# Side-chain changes in a minibinder against a UspA domain

The site on this UspA domain-containing protein posed a mixed chemical problem. An exposed strand edge offered backbone hydrogen bonds, while the neighboring helices and loops presented nonpolar side chains bordered by charges. A 63-residue minibinder met this surface with its first strand, a loop and its third helix.

Target sequence: MLSHLLVGYDGSESAKHAFQFAVELARLCQARIRVVSVLQVSEGGADACALLMAETNNERLEEIRSELAALAPAAMDRIEIVVLHGSPGDLILEQVRQYDIDHIVLGHTERGALARWLVGSVSADMLARAHLPVTIVP

Starting binder: MLIIFMPFGKAYEAIANELEKEFSAEELENVRVVEVPGDDRLYSEEDIKAIIEVIKKAIRENR

Predicted structure:
């Protein structure tokens, strides 16, 4: 039985749709939700000091919490939010292993860019070994 | 487009069959269920039903 969902969240409309999909699925399965937001460390981001990145994490986390509470206030007691830095694929895999995630829900930001992130052999191999469904929501 | 990656096997067929019963091919153009390696025996029939119901709701809300 599904018990622990992971939602990738970047604040886009598709990420909000993904979250709402996960909330409904979690309600039907009585599951917990772990919302993961990944701030990518780009060349521009490499200029930030560790203190600035920590402050940005806190601001982003509270922003996300407010957005999700507006979308699904009744679900907030089953939701944990985390902001991470790095490559989304690698970090999501780590979260799956650490928190026993059994379903992944992600938003899709471009039509036709089908799972460039998810078509990679690492992601497919990860999903096969973790026995995980993954849902992509527009 | 809604894309669902499911472990290879009967879960994929169950989801596709139930969606085709309620929705036209045109309504389903923006839904993809994709098989991935895995063991569908880890998902109960109730889990599959829950996934199907949430997909149906998502399609209806996008009409």
């Amino acid at each position: 039985m599904l018990s622990h969902l992971l939602v990738g969240y970047d604040g886009s409309e598709s990420a909000k749709h993904a979250f709402q999909f996960a909330v409904e699925l979690a309600r039907l399965c009585q599951a917990r939700i772990r919302v993961v937001s990944v701030l990518q460390v780009s060349e521009g981001g490499a200029d930030a000091c560790a203190l600035l990145m920590a402050e940005t994490n806190n601001e982003r986390l509270e922003e996300i919490r407010s957005e999700l509470a507006a979308l699904a206030p009744a679900a907030m007691d089953r939701i944990e939010i985390v902001v991470l830095h790095g490559s989304p694929g690698d970090l999501i895999l780590e979260q799956v292993r650490q928190y026993d995630i059994d379903h992944i829900v992600l938003g899709h930001t471009e039509r036709g860019a089908l799972a460039r992130w998810l078509v990679g052999s690492v992601s497919a191999d990860m999903l096969a070994r973790a026995h995980l469904p993954v849902t992509i929501v527009p | 487009m809604l894309i669902i990656f499911m472990p290879f096997g009967k879960a994929y067929e169950a989801i596709a069959n139930e969606l085709e019963k309620e929705f036209s091919a045109e309504e389903l153009e923006n839904v993809r269920v994709v098989e991935v390696p895995g063991d569908d025996r880890l998902y109960s029939e109730e889990d599959i039903k829950a996934i199907i119901e949430v997909i149906k709701k998502a399609i209806r809300e996008n009409r």

All structures and outcomes were computed, and none was measured experimentally. Each candidate was built from and compared with the reference, the best design up to that point. Changes always refer to the binder.

## 1. F5M and V54K

F5M with V54K was predicted to diminish binding sharply, and no reliable complex emerged. Binder Phe5, in the strand, had rested on target Val134 and Ile136, and helical Val54 on target Phe21, Glu24 and Leu25. Placing a charge in that largely nonpolar patch was plausibly costly.

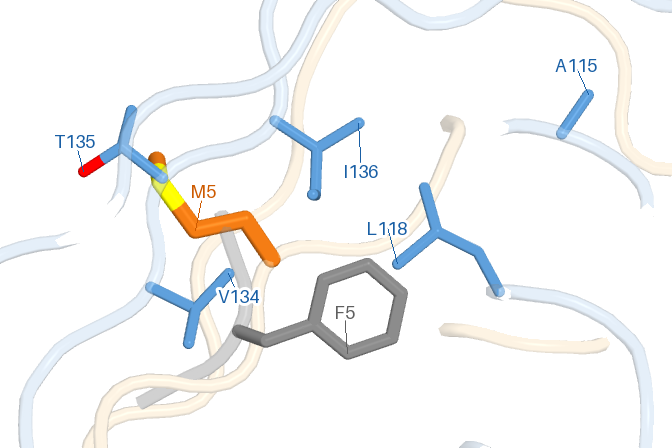
F5M near target Val134 and Ile136, with the old side chain gray, the new one orange and target residues blue. Dashes in these pictures mark polar contacts in a single prediction; the discussion ignores those that don't recur across predictions.

## 2. F5K, G38S, L42K and A50M

These changes were predicted to diminish binding and left the placement uncertain. Lys5 replaced a ring that suited target Val134 and Ile136, a possible cause. However, helical Ala50 had also contacted target Leu28, while the two loop residues had contributed little contact.

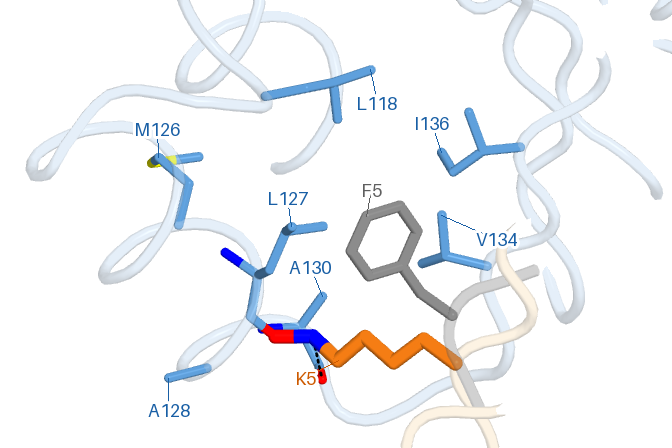
F5K near target Leu127, Val134 and Ile136.

## 3. F5H and A50T

Predicted binding fell steeply with F5H and A50T, without a dependable model of the complex. Both introduced polar groups where the binder had met nonpolar target residues, Val134 and Ile136 at the strand and Leu28 at the helix.

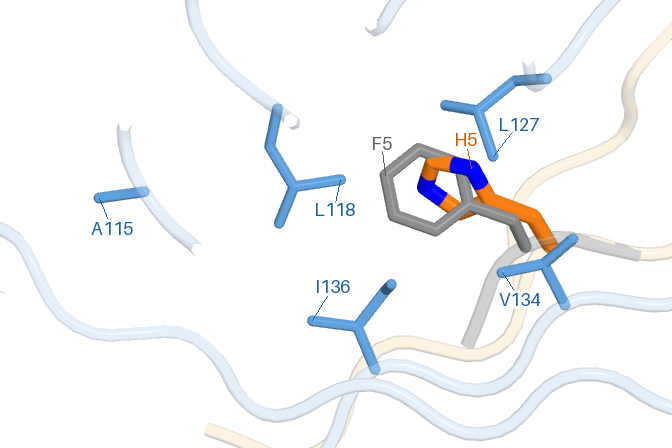
F5H near target Leu127, Val134 and Ile136.

## 4. L2W and F5M

L2W with F5M left predicted binding essentially unchanged. Binder Trp2 kept leucine's contacts with target Phe21, Val137 and Pro138 and added Thr135. Met5 retained the backbone hydrogen bond to target Val134 but lost Ile136. Methionine was thus tolerable here, casting more suspicion on V54K in candidate 1.

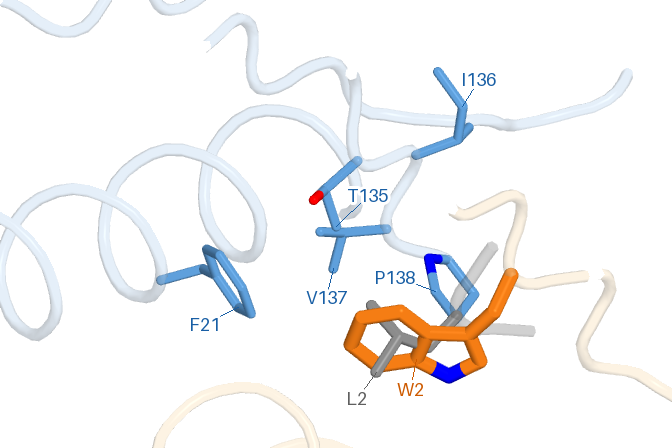
L2W near target Phe21, Thr135, Val137 and Pro138.

## 5. F5Y and A58Y

This pair was predicted to boost binding and became the reference. Binder Tyr5 kept the backbone bond to target Val134 and the contact with Ile136, and its longer side chain reached Leu127. Tyr58, in the helix, only grazed target Pro138. The added nonpolar contact may have helped, although binder Ile3, Ile51 and Ile55 each lost packing.

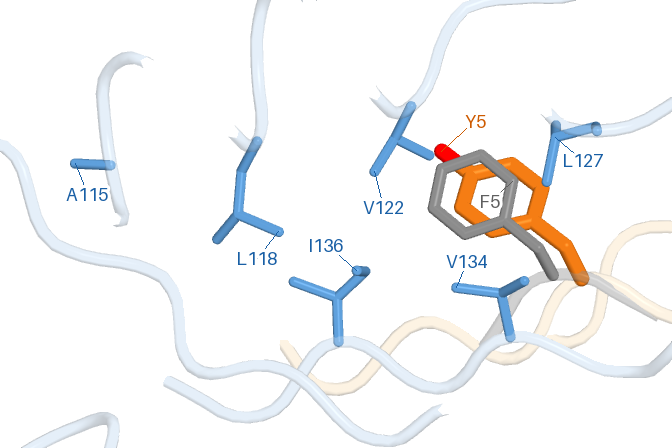
F5Y near target Leu127, Val134 and Ile136.

## 6. L2F, Y43K, D47S and E53M

The combination was predicted to diminish binding. Binder Phe2 added target Thr135 and Pro138, and Met53 settled against target Leu28. However, Lys43 lost tyrosine's contacts with target Leu2 and Pro133, and Ser47 kept its hydrogen bonds but no longer packed against target Leu2. These losses may have outweighed the gains.

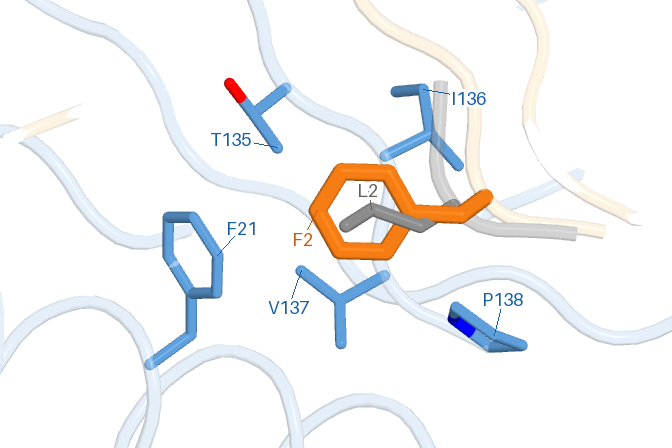
L2F near target Phe21, Thr135, Val137 and Pro138.

## 7. Y5M, D39Q, I51L and V54F

These changes were predicted to diminish binding greatly, yielding no credible complex. They removed the ring against target Leu127 and Ile136, altered a peripheral loop residue, and reshaped helix positions facing target Leu2, His103, Phe21 and Leu25. Phe54 may have been too bulky despite being nonpolar.

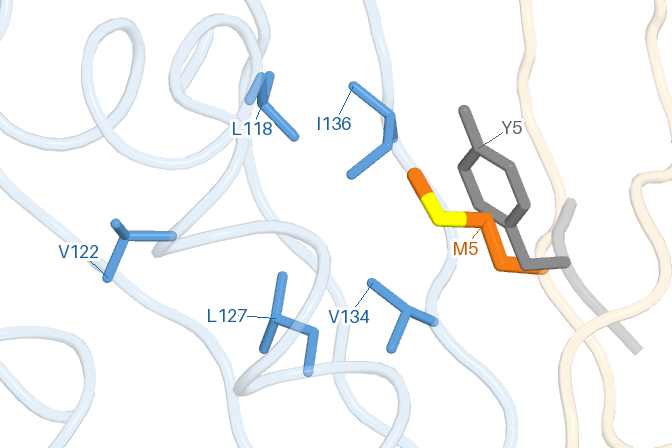
Y5M near target Leu127, Val134 and Ile136.

## 8. P7Y and V54H

A large predicted loss followed P7Y and V54H, and the binder's position was unresolved. Its Pro7 had lain against target Leu132 and Pro133, and Val54 against target Phe21 and Leu25. Either compact residue may have fitted where an aromatic ring could not.

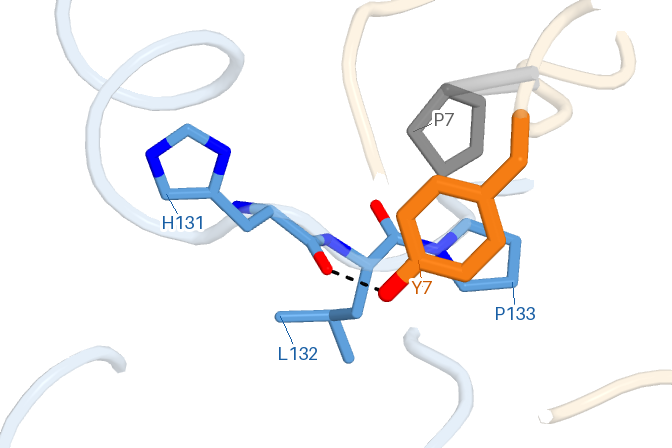
P7Y near target His131, Leu132 and Pro133.

## 9. Y43K and Y58F

Y43K with Y58F was predicted to diminish binding severely, with no trustworthy placement. Binder Tyr58 had only brushed target Pro138, whereas Tyr43 had covered target Leu2 and Pro133. Losing that loop ring, as in candidate 6, was the likelier cause.

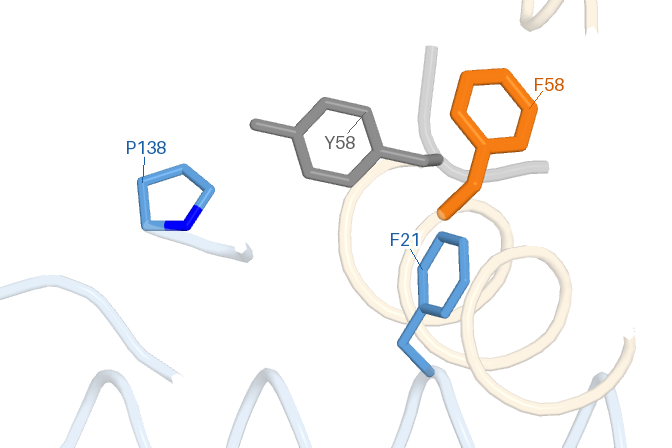
Y58F, laid onto the reference pose, near target Phe21 and Pro138.

## 10. I51T and V54Y

These helix changes were predicted to diminish binding markedly and gave no reliable complex. Thr51 offered less nonpolar surface than the isoleucine that had met target Leu2 and His103, while Tyr54 may have crowded target Phe21 and Leu25.

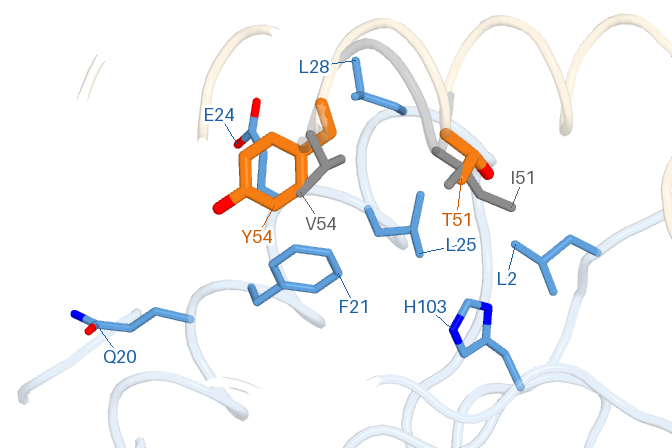
V54Y and I51T near target Leu2, Phe21, Leu25 and His103.

## 11. M6L and A50N

Predicted binding held steady with M6L and A50N. Binder Leu6, in the strand, preserved the contact with target Pro133, and Asn50 added target Cys29 to Leu28. Position 50 could therefore accept a polar group.

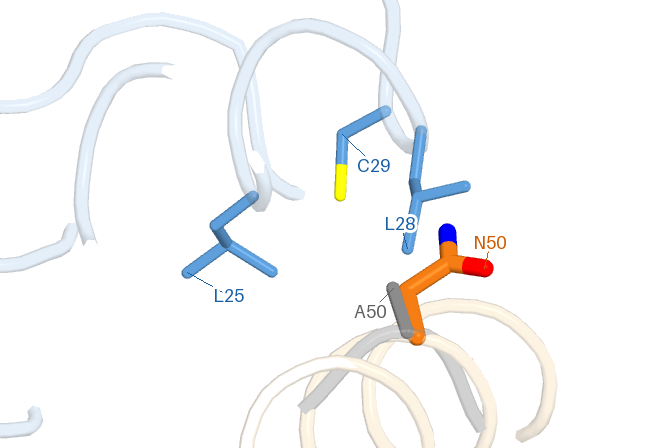
A50N near target Leu25, Leu28 and Cys29.

## 12. I3V and R41P

I3V with R41P was predicted to boost binding substantially and became the reference. Binder Val3 kept the backbone bond to target Ile136, and Pro41 packed against target Pro133, where arginine had made no lasting contact.

Nearby, binder Leu42 gained a backbone bond to target Met1, Tyr43 a hydrogen bond to target His103, and Asp47 a contact with target Cys29. Asp47 lost its bond to target Met1, and binder Lys57 its packing against target Glu24. Proline may have stiffened the loop favorably, although neither change was tried alone.

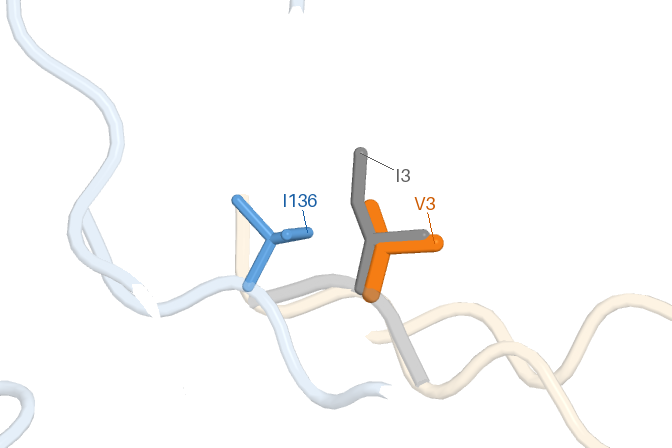
I3V beside target Ile136.

## 13. M6F and A50I

The pair was predicted to diminish binding. Binder Phe6 still met target Pro133, and Ile50 added target Cys29 to Leu28, but Tyr5 lost packing against target Val134. The contacts did not clearly explain the decline.

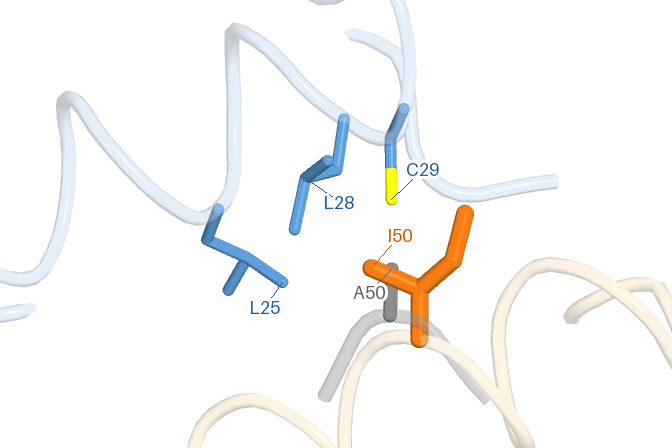
A50I near target Leu25, Leu28 and Cys29.

## 14. I15V and V54A

These changes made little difference to predicted binding. Position 15, in the first helix, stayed outside the interface. Binder Ala54 lost target Glu24 but retained Phe21 and Leu25, while binder Ile55 and Lys57 regained packing nearby. The patch apparently tolerated a smaller residue.

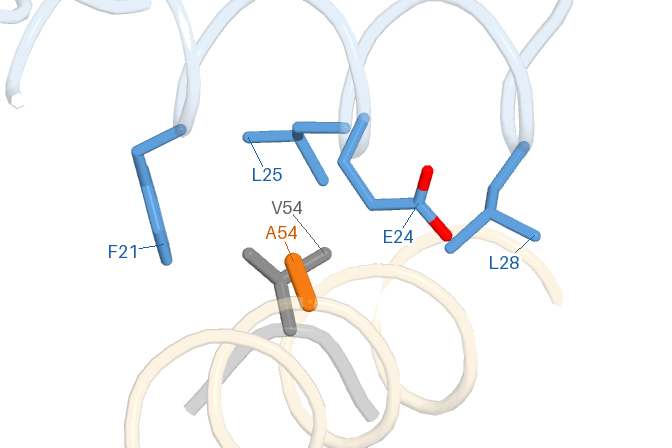
V54A near target Phe21, Glu24 and Leu25.

## 15. M6I, P7E, D47W and V54H

This set was predicted to diminish binding drastically, leaving no dependable complex. It altered both strand-end residues against target Pro133 and again enlarged position 54. Trp47 also removed the carboxylate that had bonded to the backbone of target Leu2. No single cause could be assigned.

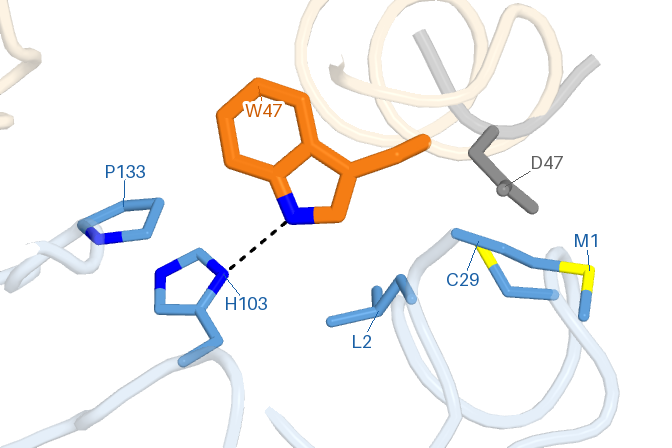
D47W near target Met1, Leu2 and Cys29.

## 16. D47I and A50W

Predicted binding dropped sharply with D47I and A50W. Binder Ile47 packed against target Met1, Leu2 and Cys29 but lost the hydrogen bond to Leu2, and Trp50 added target Cys29. The backbone bond from binder Leu42 to target Met1 also disappeared. The extra bulk may have displaced the target's N-terminus.

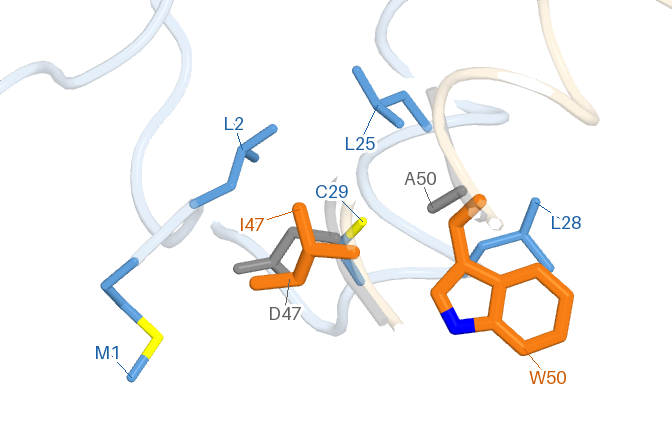
D47I and A50W near target Met1, Leu2, Leu28 and Cys29.

## 17. L2I and D47V

L2I with D47V had no appreciable effect on predicted binding. Binder Ile2 kept target Phe21 but lost Val137. Val47 retained target Leu2 and Cys29, yet both hydrogen bonds lost in candidate 16 were absent again. Those bonds alone therefore seemed insufficient to explain that decline, although new packing by binder Ile55, Lys57 and Tyr58 may have compensated here.

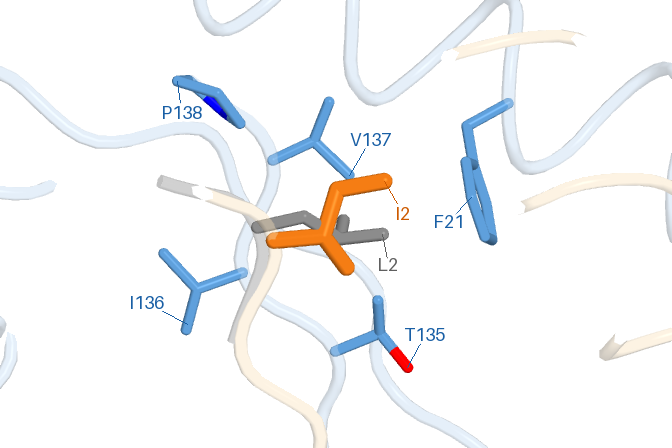
L2I near target Phe21, Val137 and Pro138.

## 18. I4L, P7E, Y43H and V54I

These changes were predicted to diminish binding strongly. Binder Leu4 loosened from target Thr135, and Glu7 traded packing on target Leu132 and Pro133 for a hydrogen bond to His131. His43 kept only target Pro133, losing Met1, Leu2 and the bonds to Asp102 and His103. Ile54 preserved valine's contacts, so the strand and loop losses were the likelier causes.

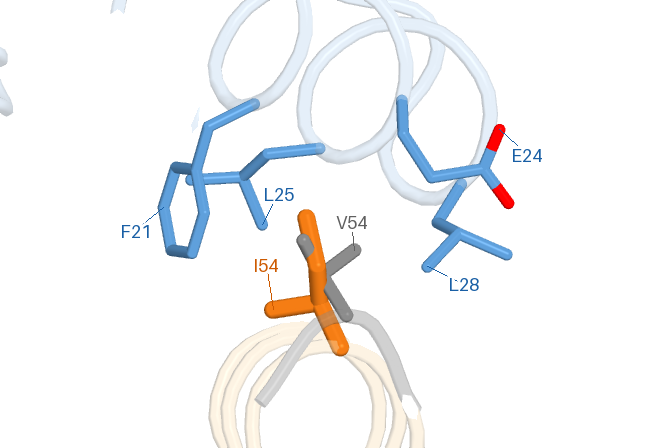
V54I near target Phe21, Glu24 and Leu25.

## 19. L2V, L42G, D47E and E53R

This combination was predicted to boost binding and became the reference. The longer binder Glu47 kept the bond to target Leu2 and added packing against Met1. Gly42 retained its backbone bond to target Met1, and Pro41 gained one. Arg53 met target Leu28, despite the like charge of nearby Arg27.

Binder Val2 largely withdrew from the target, while Ile55 and Tyr58 gained target Phe21 and His17, respectively. A closer hold on the target's N-terminus may have contributed.

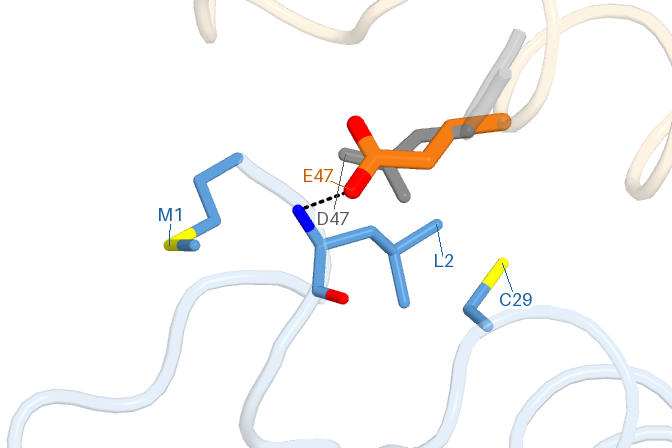
D47E near target Met1, Leu2 and Cys29.

## The resulting design and what the predictions favored

Candidate 19 was the best overall, carrying L2V, I3V, F5Y, R41P, L42G, D47E, E53R and A58Y. Its interface was modelled with confidence, and its predicted binding far exceeded that of the starting design.

Final binder: MVVIYMPFGKAYEAIANELEKEFSAEELENVRVVEVPGDDPGYSEEEIKAIIRVIKKYIRENR

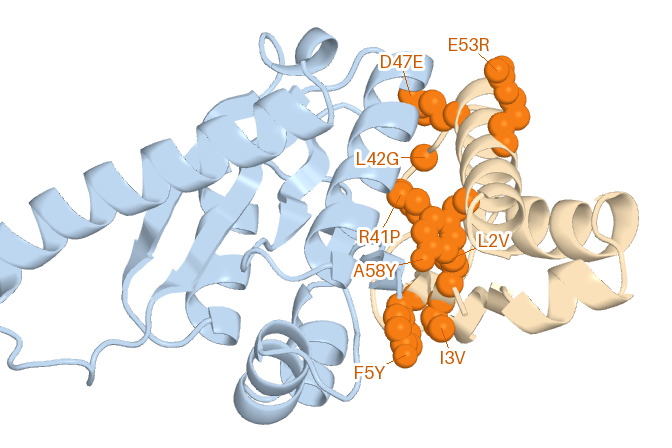
The final complex, with the target pale blue, the binder pale orange and side chains differing from the start as orange spheres.

The predictions favored a strand paired with target Val134 and Ile136 through binder positions 5 and 3, with Tyr5 reaching target Leu127. Around target Pro133, they favored compact prolines at binder positions 7 and 41. They also favored Tyr43, which combined nonpolar packing with hydrogen bonds to target Asp102 and His103.

On the helix, the favored arrangement placed a carboxylate at position 47 against the target's N-terminus, although valine was tolerated. It included Ala50 beside target Leu28, nonpolar Ile51, and a small residue at 54 against target Phe21 and Leu25. Binder Lys57 formed a salt bridge with target Glu24, and Tyr58 covered target His17, Phe21, Val137 and Pro138. Binder position 2 was permissive.

Because changes came in groups, individual effects remained inferences. The patterns to avoid, each accompanying weaker predicted binding, were lysine or histidine at position 5, replacement of Pro7 or Tyr43, large nonpolar residues at 50, and anything larger than valine at 54.